# Substitutions in a nanobody against UPF0125 protein E6H57_08015

A valine on a helix lay at the center of the modelled binding site on UPF0125 protein E6H57_08015, from Pseudomonadota. All three CDR loops of the starting nanobody converged on it. Nearby, an aspartate offered a negative charge, and a strand offered backbone groups for hydrogen bonding.

Target sequence: MATIRVEVVYARPEGADAVTVRLASDATVADALVASGILQRHPEALGSKVGIFGKLVAHDVRIADGDRVEIYRPLAIDPKEARRARAKQSKAARARRKRVR

Starting nanobody: QVQLQESGGGLVQPGGSLRLSCAASGSISNFLSMGWYRQTPGNQRELVATILSSGGTIYADSLKGRFTISRENAENTVYLQMNSLKPEDTAIYYCKYLRRVGENLYALYWGQGTQVTVSS

Predicted starting complex, target first:
């Protein structure tokens, strides 16, 4: 059985969630998204735009070995505002991590 | 290794309802998701709904809450309740099953498809 190896990445204000999965060679972007477990952990990512190496792709597109599937956050604001939101998230995320010791 | 038995398709009038079912058998351990796709003549197969092993669901936005996916764990069966059916819902509906077969290794399986026709 031929398999392909694909990385799925979802960037959040708290950090990136990235998983490498192996799938059948006829797998689609949607299959990679489901197999990664990211949509279970982050249901808001359903219907988000998805890219492979910076190019937007439909969810039913076949994927190839070595592809990196990037889930874009569903933002409707310009990039400057998204960048500021990420900076605030970075401070909040660090407060949640262990700071004892 | 996984066999999918689909049922429930058929002819229905606009505004009507149908319930599709898909029963999985064979090597069904390590279930990740089951879902429905549909295909109209001359068009690509499109996602309708998927249910995850966690119970989470994913729907195509175009369905506007008219369809509901659910799962019966004891029988490894998923259902698609289709309400307020419209002529544009006419399609072949395919069940898809996704399972883990190794560490980060996954297999997907398709059903044979069942015809849904919405016509007066």

Every structure here, and every gain, loss or lack of change, was estimated by computation rather than measured. Residues are numbered sequentially along each chain, not by an antibody scheme.

The valine was the target's V34, met by the binder's S33, L52 and L98. The aspartate was D31, paired with the binder's K96. Each round made one substitution in the binder and compared the result with the parent, the best design up to that point.

## Round 1: S33Y

S33Y, in CDR1, was computed to be unfavorable. The serine had rested against the target's V34, and with tyrosine the complex could no longer be modelled reliably. An aromatic ring can cover a valine well when there is room, but this position probably offered too little.

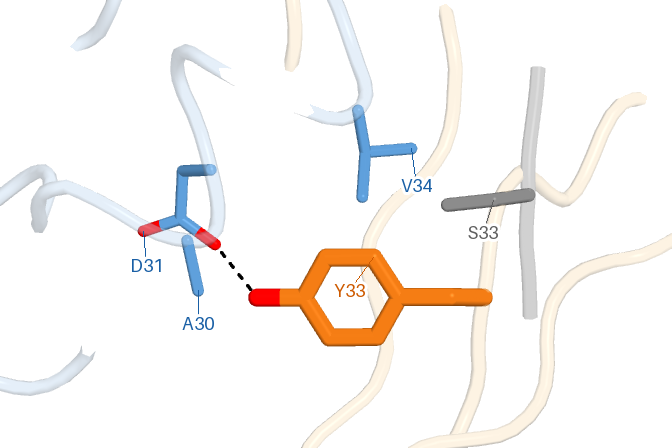
The binder's S33Y near target A30, D31 and V34, with the old side chain gray, the new one orange and target residues blue. Only one of the repeated predictions is pictured each time, with dashes for its possible hydrogen bonds; the description keeps to bonds found in a majority of the models.

## Round 2: L32F

The computed effect of L32F, one position earlier in CDR1, was unfavorable. Leucine had only grazed the target's A35, yet the phenylalanine variant had no dependable binding arrangement. So faint a contact does not explain the loss, and the leucine may instead have helped to shape its loop.

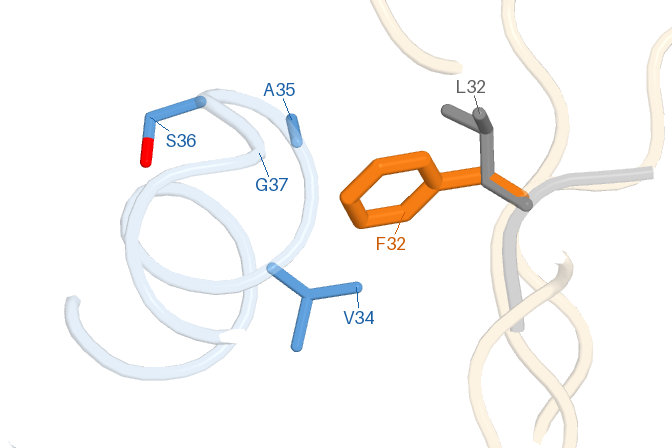
L32F laid onto the parent's pose, beside target V34, A35, S36 and G37.

## Round 3: N104R

N104R, in CDR3, was computed to be favorable. Asparagine and arginine made the same backbone-to-backbone hydrogen bond with the target's R22, while elsewhere the binder's L108 gained contact with target A24. The new side chain had no evident partner, so any benefit may have come indirectly, through the way the loop lay along the strand. The N104R design became the parent.

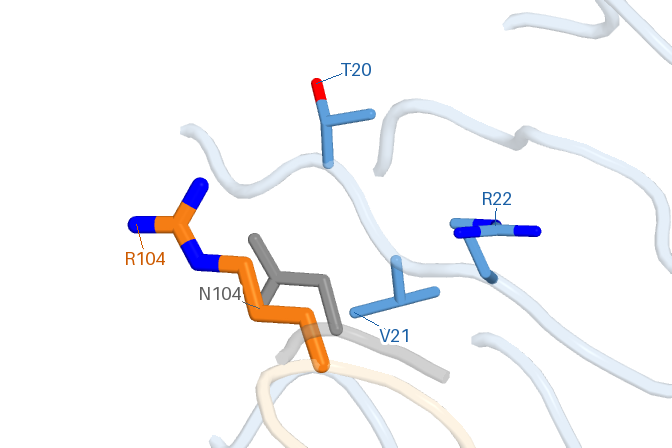
N104R alongside target T20, V21 and R22.

## Round 4: L32I

Changing L32 to isoleucine was computed to be strongly unfavorable. In this parent, the leucine lightly brushed the target's V34 and A35, whereas the variant could not be placed on the target with confidence. Isoleucine matches leucine in size but branches closer to the backbone. Together with L32F, this suggested that leucine's particular shape mattered in CDR1.

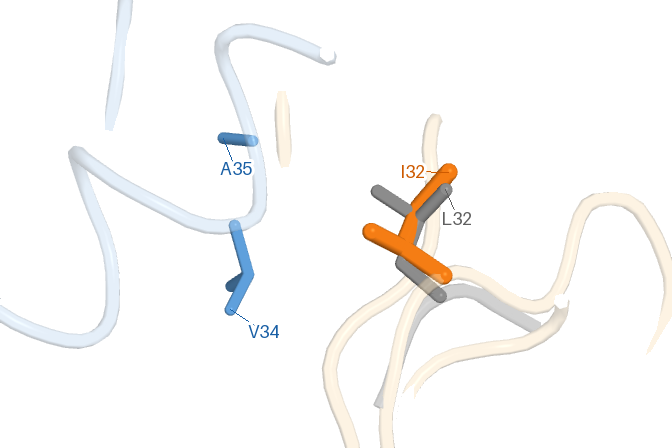
L32I next to target V34 and A35.

## Round 5: S54K

For S54K, in CDR2, the computed effect was about neutral. Serine had scarcely reached the target's Q40, while the longer lysine lay against it, and the binder's framework residue Y37 gained contact with target T28. The added contact brought no clear advantage, perhaps because a flexible side chain against a polar surface buries little. The parent kept S54.

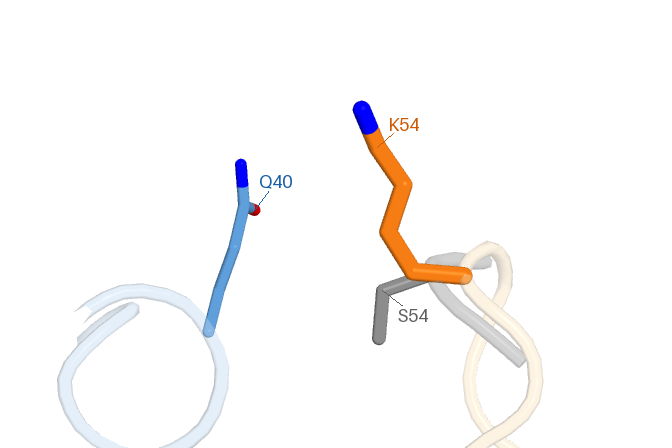
S54K near target Q40.

## Round 6: K96E

K96E, at the base of CDR3, was computed to be highly unfavorable. Lysine had formed a salt bridge with the target's D31, and with glutamate no reliable complex emerged. The likely reason was electrostatic: reversing the charge would both remove the attraction and bring two carboxylates together.

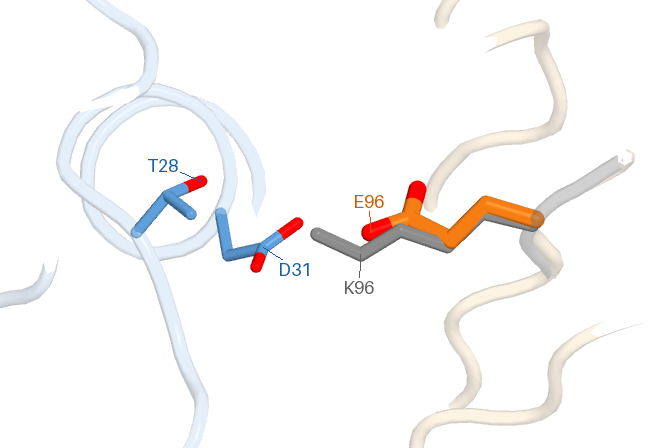
K96E laid onto the parent's pose, near target T28 and D31.

## Round 7: V101L

The calculation for V101L, in the middle of CDR3, came out unfavorable. Valine had made no consistent contact with the target, yet the leucine variant's position became uncertain. The contacts gave no explanation, although an effect on loop conformation was possible.

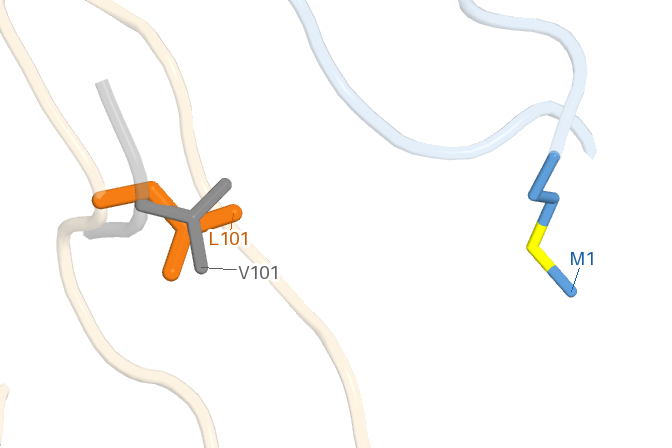
V101L shown with target M1.

## Round 8: S33E

Glutamate in place of S33 was computed to be strongly unfavorable. The serine's contact with the target's V34 gave way to a complex too uncertain to interpret. Like tyrosine, glutamate may have been too large here. It would also have put a negative charge by a nonpolar side chain and near the target's D31.

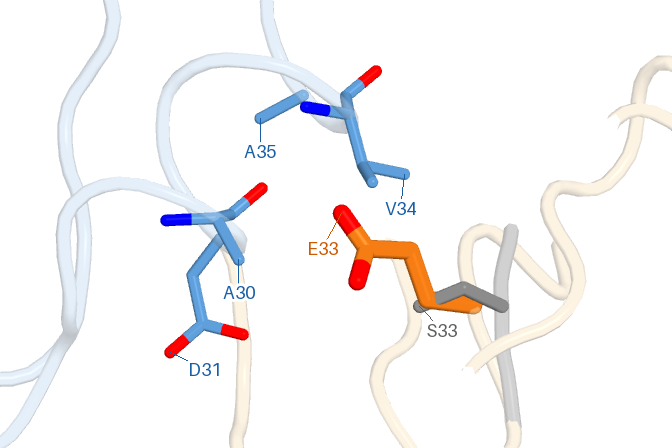
S33E laid onto the parent's pose, with target A30, D31, V34 and A35.

## Round 9: I58L

I58L, in CDR2, made essentially no computed difference. Isoleucine had touched the target's L46 and H59, and leucine retained only H59, while the binder's K96 added close contact with target D31. This part of the interface seemed to accept either isomer, unlike position 32. The parent remained unchanged.

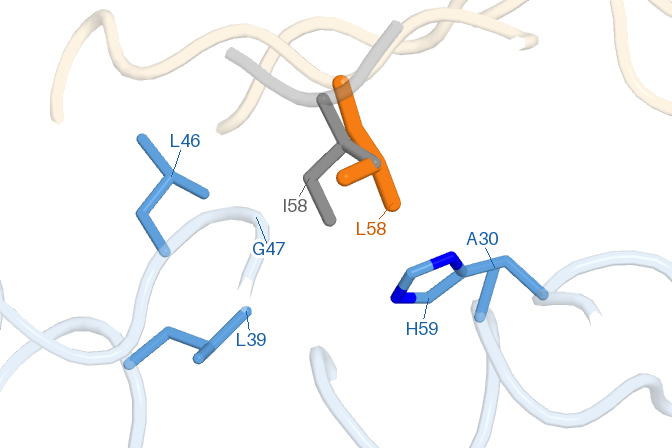
I58L among target A30, L39, L46, G47 and H59.

## Round 10: R104L

Replacing the recently introduced R104 with leucine was computed to be unfavorable. Arginine had held the backbone hydrogen bond to the target's R22, but the leucine variant had no trustworthy placement. Leucine has the same backbone groups, so that bond could not account for the difference. The position may have favored polar side chains, which both asparagine and arginine provided.

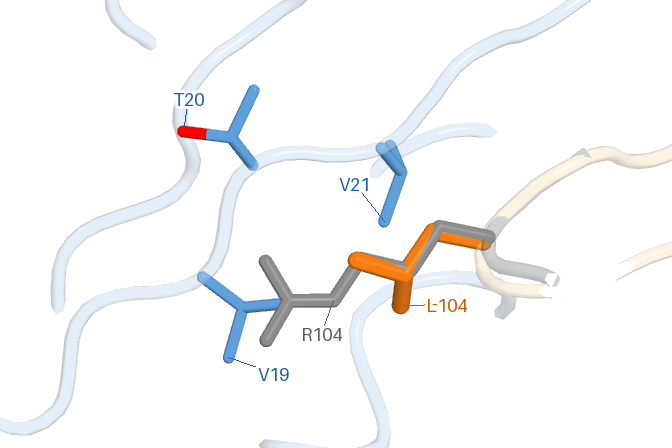
R104L near target V19, T20 and V21.

## Round 11: Y106W

A large unfavorable effect was computed for Y106W, in CDR3. Tyrosine had nestled against the target's V21, L23 and A35, hydrogen bonded to the backbone of A35, and paired its own backbone with that of R22. With tryptophan, the model lost a well-defined complex. The larger ring lacks tyrosine's hydroxyl and probably could not reproduce this fit between strand and helix.

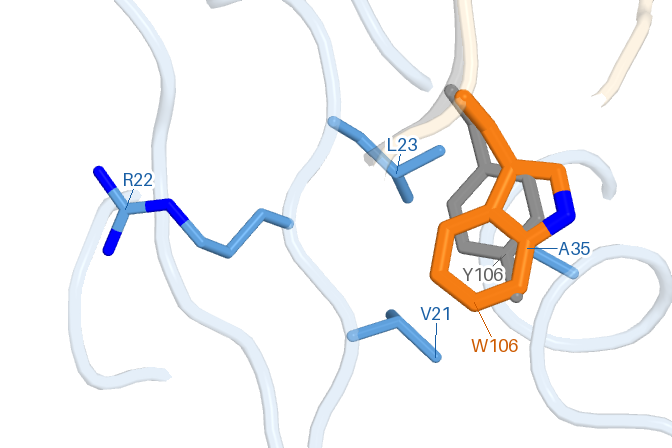
Y106W beside target V21, R22, L23 and A35.

## Round 12: L52F

L52F, in CDR2, was computed to be very unfavorable. Leucine had covered the target's V34 and L39, while phenylalanine left the binding arrangement unresolved. Both side chains are nonpolar, so the difficulty was probably one of shape, with a broad, rigid ring fitting poorly against these branched residues.

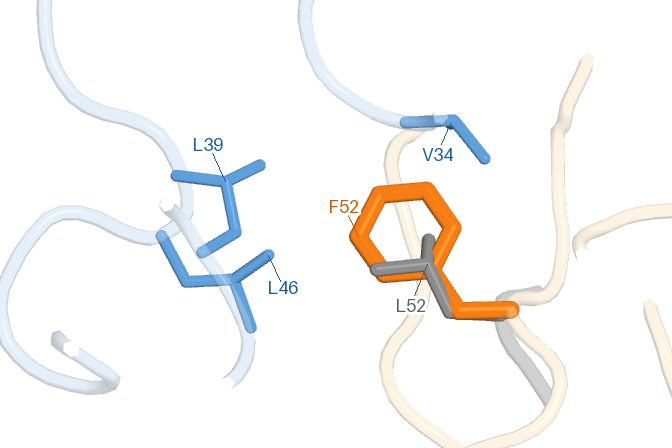
L52F near target V34, L39 and L46.

## Round 13: L52M

With methionine, the substitution of L52 was computed to be favorable. M52 kept leucine's contacts with the target's V34 and L39, and the binder's Y37 came against target T28. That Y37 contact had also appeared with the neutral S54K, so it was unlikely to be the whole reason. Methionine's flexible, unbranched chain may have settled onto the patch better than leucine or phenylalanine. L52M joined N104R in the parent.

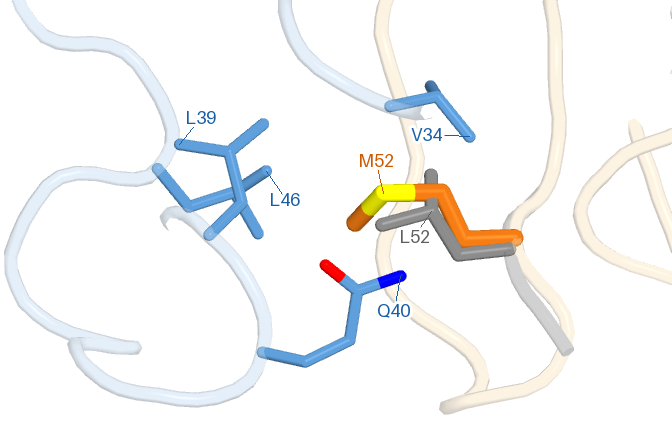
L52M with target V34, L39, Q40 and L46.

## Round 14: L108H

L108H, late in CDR3, was computed to be strongly favorable. Leucine had lain against the target's A24, A27 and D31. Histidine kept the A27 contact, leaned on D26 and hydrogen bonded to it, while the binder's W110 lost its own hydrogen bond to D26. A ring able to both pack and donate a hydrogen bond plausibly suited this acidic loop better than a hydrocarbon did. The parent now carried L52M, N104R and L108H.

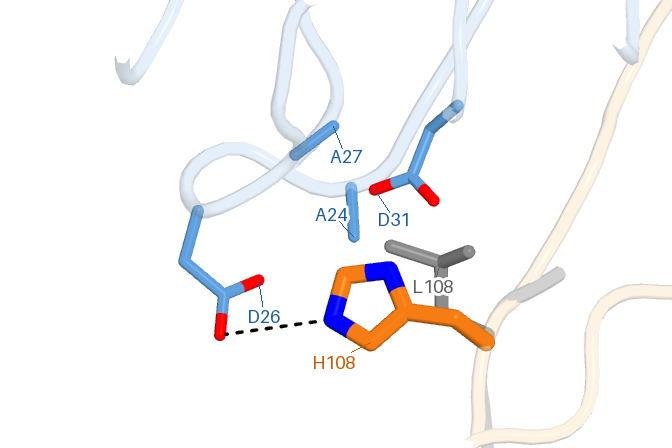
L108H near target A24, D26, A27 and D31.

## Round 15: S33T

The computed outcome of S33T was strongly unfavorable. Serine had still been touching the target's V34, and adding just a methyl group left no convincing model of the complex. Tyrosine, glutamate and threonine differ in chemistry, but all are larger than serine, which pointed to a tight space. Size alone did not explain why threonine cost more than tyrosine, though the parents differed.

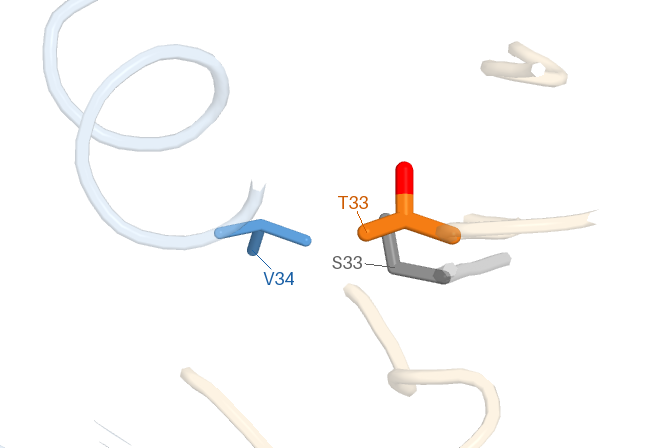
S33T next to target V34.

## Round 16: L98V

L98V, in CDR3, was computed to be markedly unfavorable. Leucine had pressed against the target's D31 and V34, whereas the valine variant could not be positioned reliably. The shorter side chain probably failed to reach the helix, leaving a gap near the salt bridge. The parent retained L98.

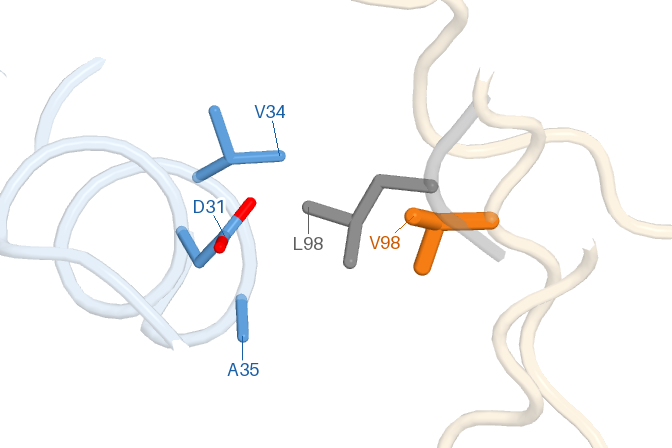
L98V near target D31, V34 and A35.

## The resulting design

The best design overall was the parent from round 14, carrying L52M, N104R and L108H. It was computed to be far more favorable than the starting nanobody, and its interface was modelled with confidence.

Final nanobody: QVQLQESGGGLVQPGGSLRLSCAASGSISNFLSMGWYRQTPGNQRELVATIMSSGGTIYADSLKGRFTISRENAENTVYLQMNSLKPEDTAIYYCKYLRRVGERLYAHYWGQGTQVTVSS

Its framework also took part. The binder's Y37 hydrogen bonded to target T28, and the backbone of its L47 to target D60. The binder's E46 lay near the like-charged D60, a possible repulsion that no round tested.

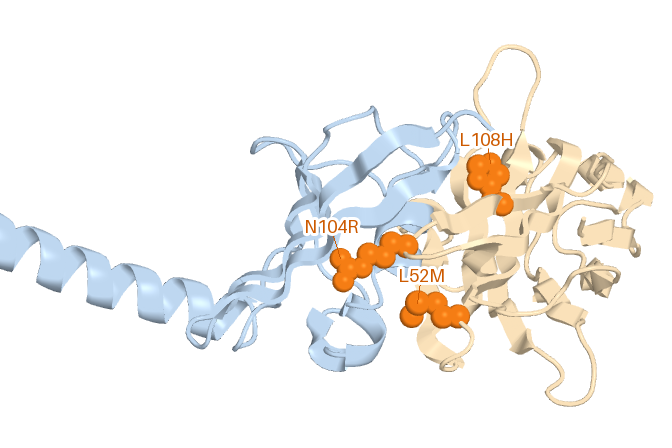
The whole final complex, with the target pale blue, the binder pale orange and the side chains that differ from the start as orange spheres.

## What the predictions favored for this target

On the target's helical surface, the predictions favored closely fitted side chains around V34: a small serine at binder position 33, a flexible methionine at 52 that also reached L39, and a leucine at 98. The target's D31 called for a positive partner, supplied by K96.

Along the target's strand, they favored backbone pairing with R22, arginine at binder position 104, and a tyrosine at 106 bridging V21 and L23 to A35. Beside the target's D26, histidine at 108 gave the largest computed gain. Binder positions 54 and 58 tolerated the alternatives tried.

The predictions argued against enlarging the binder's S33, shortening L98, placing a negative charge at 96, or using phenylalanine at 52, leucine at 104 or tryptophan at 106. They also favored leaving L32 and V101 alone, since even conservative substitutions were unfavorable at these positions, which had little or no contact with the target.